User: The target is the ribonuclease VapC.

Target sequence: MIVDTSIIVALAAREASCVWIHRAFEAHPHERLRMSWVNIAEAGMVLERATGGASVELEGALRALGVEALEVDFQILGAAIGARSRFPLNFGDCFAYAHASLRREPLMTLDEDFLSSDLQTVVHPKRWPVAERVSARKPARRKLPR

Starting minibinder sequence: MLDKEQLLKKLRFLEKQLEALKEYLEEEEKEAKEGGGKDEEAKELIELIKKHIERVKKQIEEVKEEIKKVESQ

Predicted starting complex, target first:
């Protein structure tokens, strides 16, 4: 299963979406998690801007999830370039798309933009919603900018 | 089929994952205690992390058994 920047940032920053993310992991207990180095770098840059020193949080989150980092080759690069012109995906999203598409693996993301792609399986709150148990009494953990 | 070197690498990877998950659990338990223990979302998160820890422990045991089988051939 491919995870994108939004998943790692949410876990490392302890955003309100962490519960959904862990519910999704429980529903896919045998899926090995994989992530592009491009998305790992993007996650690190987002966390650095938000906290001023996020490298420990990033490494801890990747290790806790058992994330395998994926390399970018010319096949991945070509698929990412093609995705940019075909879908409403930002730079980092194009690499998450490329890995998921070429590997034929599900993509787990909080980003709605992937729902407009041709990916066969997108694990996202809108396609796999969980009832939000909530009072609004406790503020949700902040979502960091990308 | 993984060979012994690949199984040992997988074992080390899983052991590091388990350590990181235990640290994550400790942090979430500390935060929940400081919040007075009334946050149902925090309680559910703690339970999900505990389930993840148990799965990784089971995977570690399975890899250890696989190593033992390879060593006995």
């Amino acid at each position: 299963m491919i995870v994108d920047t939004s998943i790692i940032v949410a876990l490392a920053a302890r955003e309100a979406s962490c519960v959904w993310i862990h519910r999704a992991f429980e529903a896919h207990p045998h899926e090995r998690l994989r992530m592009s180095w491009v998305n790992i770098a993007e996650a690190g840059m987002v966390l650095e801007r938000a906290t001023g020193g996020a490298s420990v949080e990033l490494e801890g989150a990747l290790r806790a999830l058992g994330v395998e980092a994926l390399e970018v080759d010319f096949q991945i690069l070509g698929a990412a370039i093609g995705a940019r012109s075909r879908f409403p995906l930002n730079f980092g999203d194009c690499f998450a798309y490329a890995h998921a598409s070429l590997r034929r693996e599900p993509l787990m993301t909080l980003d709605e933009d992937f729902l407009s792609s041709d990916l066969q399986t997108v694990v996202h709150p809108k396609r796999w919603p969980v009832a939000e148990r909530v009072s609004a009494r406790k503020p949700a953990r902040r979502k960091l900018p990308r | 089929m993984l060979d012994k070197e690949q199984l040992l690498k997988k074992l080390r990877f899983l052991e590091k994952q388990l350590e990181a998950l235990k640290e994550y659990l400790e942090e979430e338990e500390k935060e929940a205690k400081e919040g007075g223990g009334k946050d149902e979302e925090a309680k559910e998160l703690i339970e999900l992390i505990k389930k993840h820890i148990e799965r990784v422990k089971k995977q570690i045991e399975e890899v250890k058994e696989e190593i033992k089988k390879v060593e006995s051939q």

Reply: All structures and outcomes here are predictions about the interface, with no experiments behind them.

User: What happens with p.Ala20Leu and p.Leu48Ile in the binder?

Reply: The pair is predicted to be very harmful, so the starting sequence remains the template, the best design so far. Binder Ala20, on helix 1, rests against target Arg63 and Ala64, while Leu48, on helix 2, lies against target His22, Arg23 and Glu26. The new design has no reliable placement on the target. Leucine may be too large at position 20, or isoleucine may branch too near the backbone at 48.

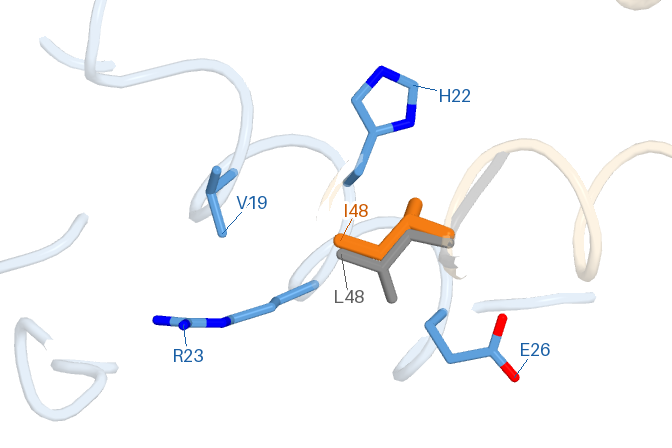
p.Leu48Ile overlaid on the template's pose, with the old side chain gray, the new one orange, and target Val19, His22, Arg23 and Glu26 blue. Each close-up shows one of several predicted models, with close polar atoms joined by dashes; the discussion ignores those that don't recur across predictions.

User: What about p.Glu31Lys with p.Leu45Gln?

Reply: The calculation strongly disfavors them. Binder position 31 trades a salt bridge with target Arg14 for a positive charge beside it. Binder Leu45 covers target Cys18 and His22, whereas glutamine keeps His22, loses Cys18 and hydrogen-bonds to the target's Val19 backbone. Charge repulsion and lost nonpolar packing could both contribute.

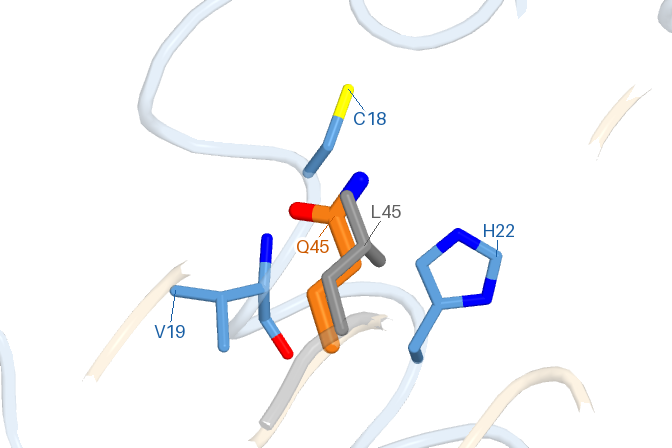
p.Leu45Gln beside target Cys18, Val19 and His22.

User: How do p.Gln17Asn and p.Tyr24Trp fare?

Reply: Together they are predicted to be very harmful. Binder Gln17 hydrogen-bonds to the backbone of target Ala64, and binder Tyr24 to target His22. No dependable complex emerges after the change. The shorter asparagine may fall short of that backbone, and tryptophan may need more room than tyrosine.

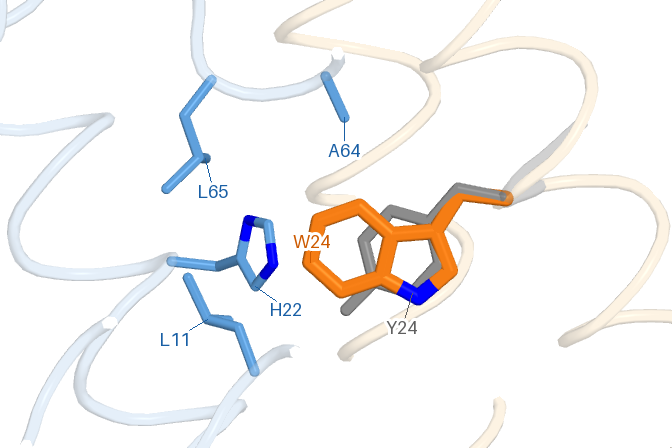
p.Tyr24Trp overlaid on the template's pose, near target Leu11, His22, Ala64 and Leu65.

User: And p.Arg55Ile with p.Gln59Val?

Reply: This design is heavily disfavored by the calculation. On helix 2, binder Arg55 forms a salt bridge with target Glu26 and leans on target Pro29, which binder Gln59 only grazes. The new placement is uncertain, but isoleucine cannot make a salt bridge, and both new side chains are beta-branched, which may weaken the helix.

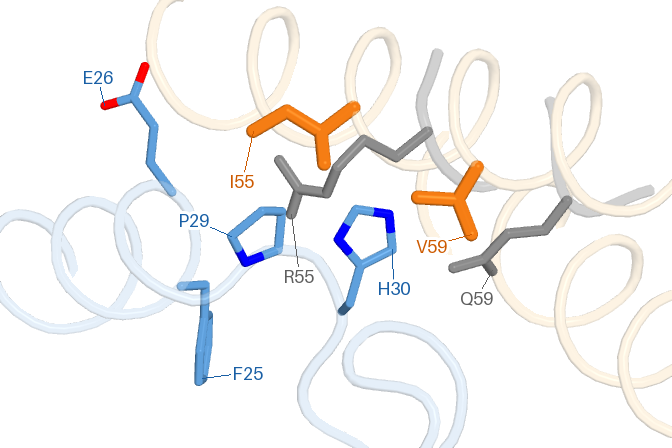
p.Arg55Ile and p.Gln59Val with target Phe25, Glu26, Pro29 and His30.

User: What do p.Glu44Met and p.Leu45Phe do?

Reply: They are predicted to be highly harmful. Binder Glu44 touches target Val19 and pairs with target Arg23, next to where binder Leu45 meets the same target helix. The altered binder cannot be positioned with confidence. Methionine removes a complementary charge and phenylalanine adds a rigid ring, and either might spoil the fit.

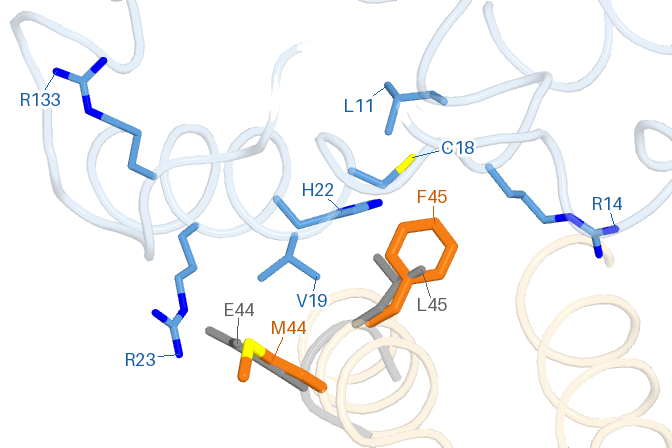
p.Leu45Phe and p.Glu44Met facing target Cys18, Val19, H is22 and Arg23.

User: What about p.Glu27Gln and p.Glu31Arg?

Reply: These are predicted to be harmless, with no real gain, so the template stays. Both binder glutamates form salt bridges with target Arg14. Afterward, binder Gln27 hydrogen-bonds to it, and binder Arg31 lies against it despite their like charges. Those salt bridges therefore seem dispensable, which casts more suspicion on p.Leu45Gln in the earlier design that also put a positive charge at 31.

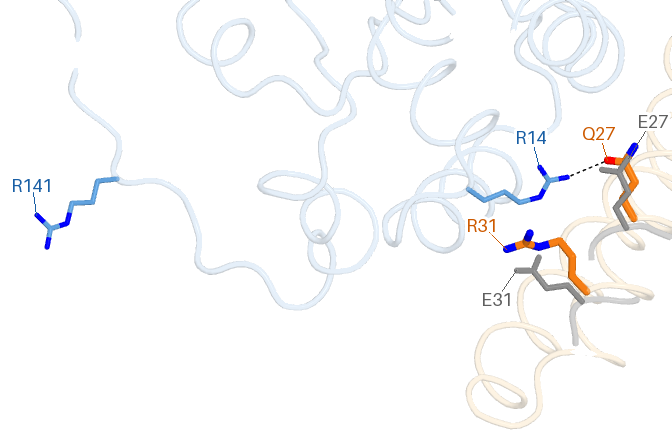
p.Glu31Arg and p.Glu27Gln with target Arg14 and Arg141.

User: How do p.Glu27Tyr and p.His52Phe fare?

Reply: The pair is predicted to be helpful, and both substitutions enter the template. Binder His52 only brushes target Ala64 and Leu65, whereas phenylalanine settles against Leu65, matching a nonpolar ring to a nonpolar side chain. Binder Tyr27 stays in contact with target Arg14, though the salt bridges from positions 27 and 31 disappear. Better packing may outweigh that loss, but neither substitution can be credited alone.

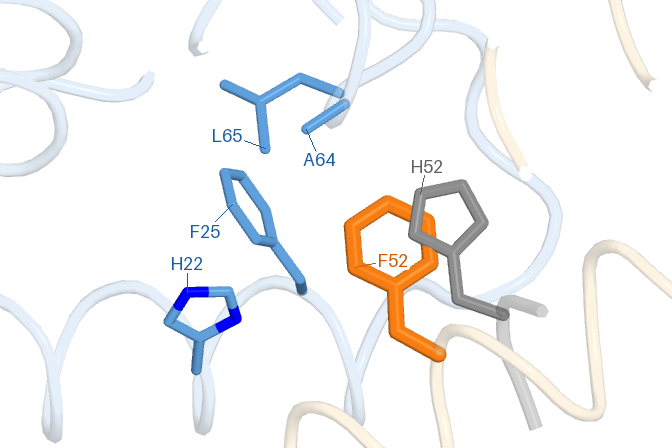
p.His52Phe among target His22, Phe25, Ala64 and Leu65.

User: And p.Glu31Ala with p.Gln59Glu?

Reply: The calculation is indifferent to them, and neither is kept. Binder position 31 now has no lasting target contact as either glutamate or alanine. Binder position 59, previously unengaged, gains a salt bridge with target Arg32. That brings no evident benefit, perhaps because water competes well for exposed charges.

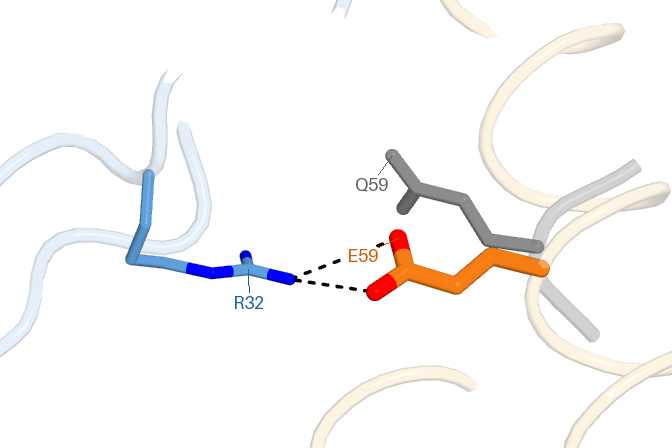
p.Gln59Glu and target Arg32.

User: What happens with p.Leu48Tyr and p.Lys51Arg?

Reply: The calculation sharply disfavors this combination. Binder Leu48 fits against target His22, Arg23 and Glu26, and binder Lys51 also touches that glutamate. With no trustworthy pose for the new design, the cause is an inference, but tyrosine's long polar ring may not fit where leucine does.

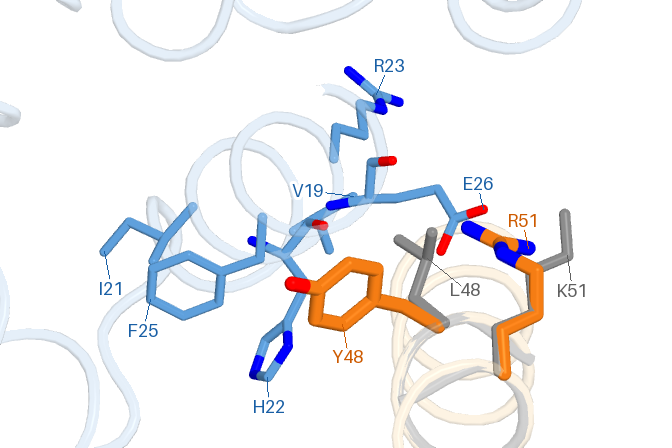
p.Leu48Tyr and p.Lys51Arg overlaid on the template's pose, near target His22, Arg23 and Glu26.

User: What about p.Leu21Phe with p.Leu48Phe?

Reply: These are predicted to be very harmful. Binder Leu21 sits on target Ala64, and binder Leu48 on the target helix carrying His22. With phenylalanines there, the prediction finds no convincing arrangement. Both positions remain hydrophobic, so size or shape is the likelier problem.

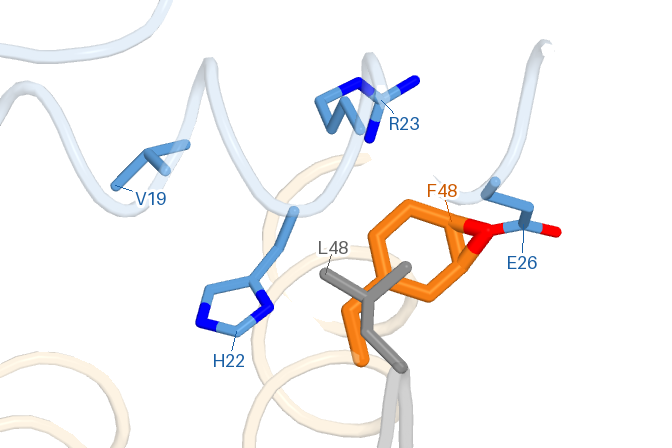
p.Leu48Phe with target Val19, His22, Arg23 and Glu26.

User: How do p.Glu44Asp and p.Arg55Glu fare?

Reply: They are strongly disfavored by the calculation. The template pairs binder Glu44 with target Arg23, and binder Arg55 with target Glu26. The new contacts cannot be read reliably. Aspartate keeps its charge but may lack the reach, while glutamate at 55 would face another negative charge.

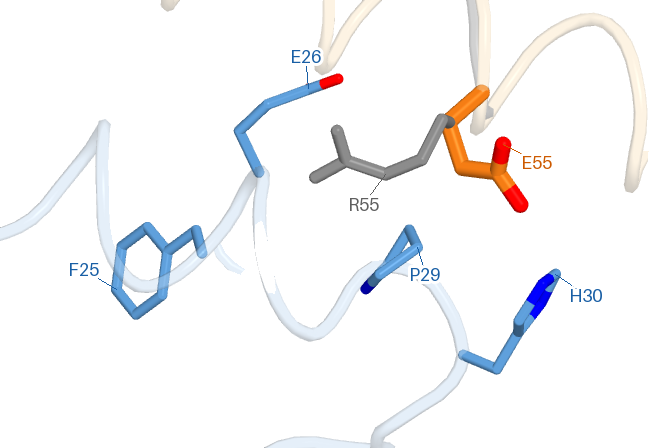
p.Arg55Glu overlaid on the template's pose, near target Phe25, Glu26, Pro29 and His30.

User: And p.Phe52Asn with p.Arg55Lys?

Reply: This pair is predicted to be severely harmful. Binder Phe52 supplies nonpolar contact with target Leu65, and binder Arg55 reaches target Glu26 and Pro29. Their replacement leaves the binder's position unresolved. A small polar asparagine probably cannot stand in for the ring, and lysine, though positive, lacks arginine's broad hydrogen-bonding tip.

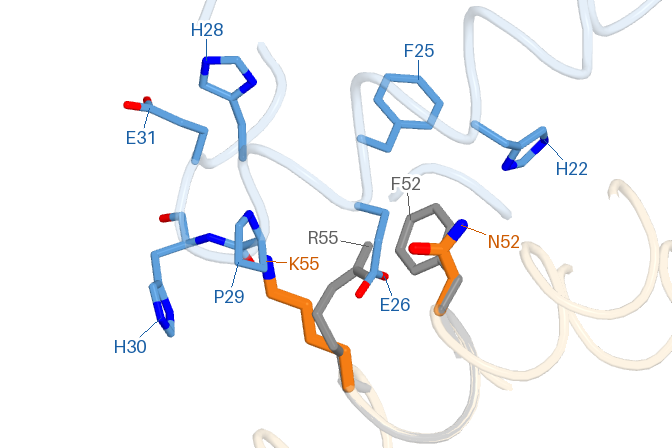
p.Phe52Asn and p.Arg55Lys overlaid on the template's pose, near target His22, Phe25, Glu26 and Pro29.

User: What do p.Tyr24Glu and p.Glu31Ala do?

Reply: The calculation favors them, and both join the template. Binder position 24 gives up a hydrogen bond to target His22 for a salt bridge with target Arg14, and binder Ile49 now meets that histidine. Position 31 remains out of steady contact. Since p.Glu31Ala also appears in an earlier neutral design, p.Tyr24Glu is the likelier contributor, although it is not tested alone.

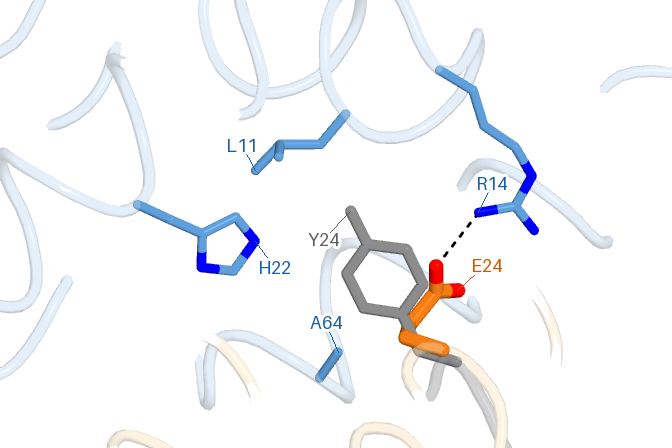
p.Tyr24Glu with target Leu11, Arg14, His22 and Ala64.

User: What about p.Gln17Arg and p.Lys58Glu?

Reply: The design is predicted to be very harmful to the interface. In the template, binder Gln17 hydrogen-bonds to the backbone of target Ala64 and Leu65 and nestles against target Gly66, while binder Lys58 has no persistent partner on the target. The substituted binder has no credible docked position. Arginine may be too long for the glutamine's site, though the charge reversal at 58 could also affect the binder itself.

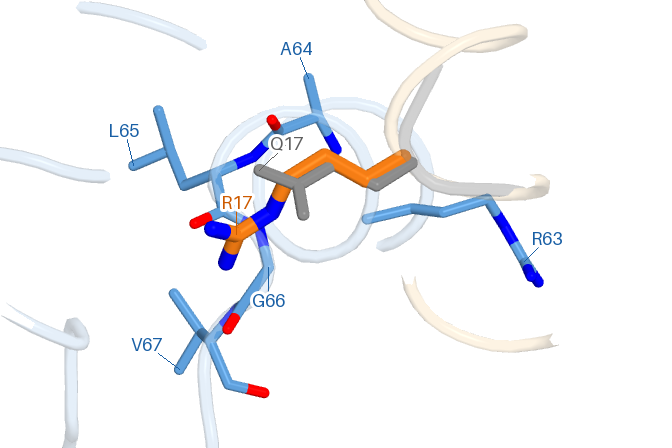
p.Gln17Arg overlaid on the template's pose, near target Arg63, Ala64, Leu65, Gly66 and Val67.

User: How do p.Tyr27Gln and p.Ile49Val fare?

Reply: They are predicted to be harmful, though less so than the previous pair. Binder Tyr27 lies against target Arg14, which glutamine hardly reaches. Binder Val49 still touches target His22, but with a smaller side chain than isoleucine. Reduced packing at either site could explain the decline.

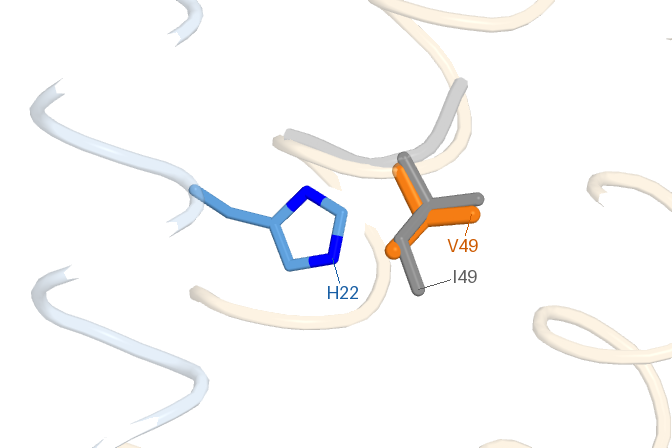
p.Ile49Val beside target His22.

User: And p.Lys10Arg with p.Lys51Arg?

Reply: These are predicted to be harmless, and the template is unchanged. Binder Arg51 adds a salt bridge to its contact with target Glu26, while binder position 10, previously free, meets the like-charged target Arg32. Elsewhere, binder Gln17 gains packing against target Leu65, and binder Phe52 loses a contact the template has with target Phe25. Gains and losses may cancel. The tolerance for Arg51 points to p.Leu48Tyr as the likely problem in their earlier pairing.

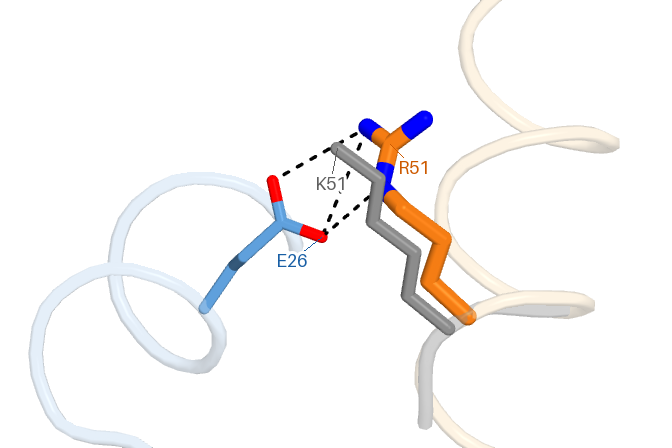
p.Lys51Arg beside target Glu26.

User: What happens with p.Lys16Glu and p.Glu41Asp?

Reply: The calculation neither favors nor disfavors them, so they are left out. Binder Lys16 lies against the like-charged target Arg63, and glutamate turns this into a salt bridge. Binder Glu41 skims target Val19, Arg23 and Ser135, whereas aspartate rests on Val19. Binder Glu44 also gains packing against target Arg23. The contacts look better, and do not explain the unchanged outcome.

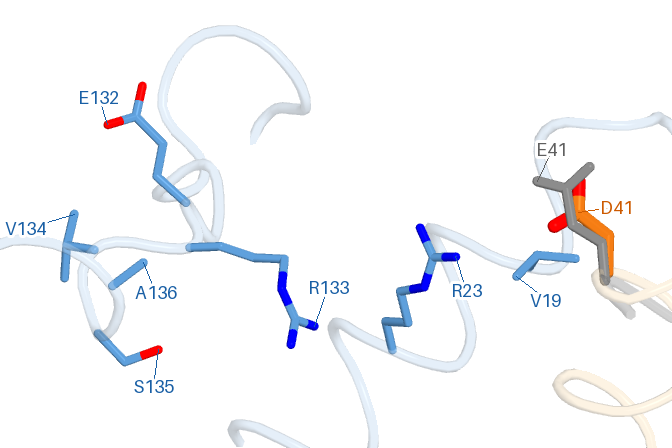
p.Glu41Asp near target Val19, Arg23 and Ser135.

User: What about p.Glu41Lys with p.Lys51Glu?

Reply: These reversals are heavily disfavored by the calculation. Binder Glu41 sits at the rim near target Arg23, and binder Lys51 touches target Glu26. No reliable pose results, but in the template's geometry each substitution would bring like charges together, so repulsion is a plausible cause.

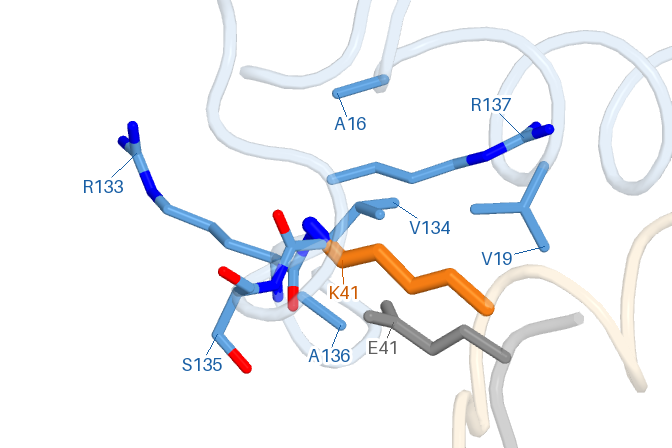
p.Glu41Lys overlaid on the template's pose, near target Val19, Arg133, Ser135 and Arg137.

User: How do p.Lys10Arg and p.Glu41Asp fare together?

Reply: They are predicted to be harmless but bring no advantage, and the template stands. Binder Arg10 approaches the like-charged target Arg32, where lysine has no stable contact. Binder Asp41 replaces glutamate's glancing contacts with packing against target Val19 and a hydrogen bond to target Ser135, and binder Gln17 gains packing against target Leu65. These rim positions appear to tolerate substitutions that preserve charge.

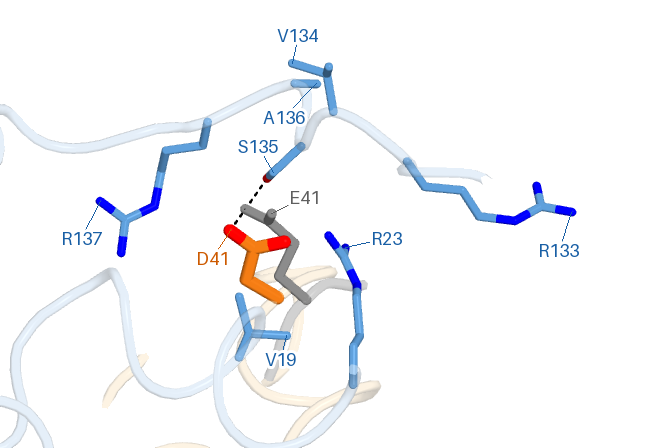
p.Glu41Asp with target Val19, Arg23, Arg133 and Ser135.

User: Which design is best overall?

Reply: It is the template carrying p.Tyr24Glu, p.Glu27Tyr, p.Glu31Ala and p.His52Phe. The calculation favors it over the start by a wide margin, and its interface is predicted with confidence.

Final sequence: MLDKEQLLKKLRFLEKQLEALKEELEYEEKAAKEGGGKDEEAKELIELIKKFIERVKKQIEEVKEEIKKVESQ

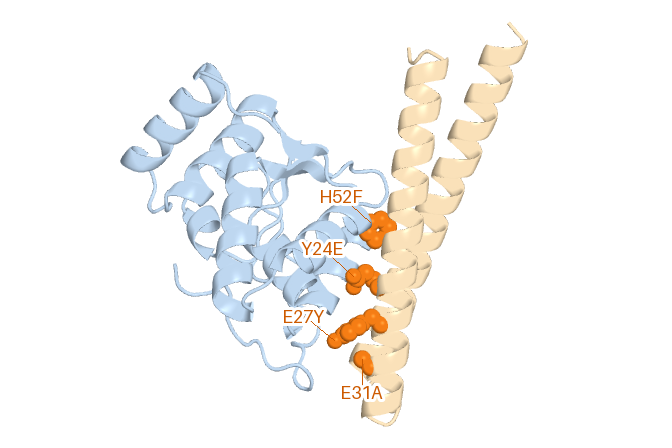
The whole final complex, with the target pale blue, the binder pale orange, and side chains that differ from the start as orange spheres.

User: What does this target want from a binder?

Reply: The predictions favor a closely fitted nonpolar center flanked by complementary charges. On binder helix 1, Phe13, a small Ala20 and Leu21 cover the target stretch from Arg63 to Gly66, where the amide of binder Gln17 reaches the backbone. An acidic Glu24 and an aromatic Tyr27 on the same helix engage target Arg14.

On binder helix 2, the aliphatic Leu45, Leu48 and Ile49 gather around target His22, and the ring of binder Phe52 meets target Phe25 and Leu65. Alongside them, the predictions favor glutamate at 44 for target Arg23, with arginine at 55 and either lysine or arginine at 51 for target Glu26.

Disfavored designs include those that enlarge binder positions 20 or 21, replace Gln17, Leu45 or Leu48, put a small polar residue at 52, or reverse the charges at 41, 51 or 55. Because the substitutions come in pairs, these cautions about single positions are inferences. Extra salt bridges at the rim, from binder positions 16 or 59, bring no predicted gain in the designs that carry them.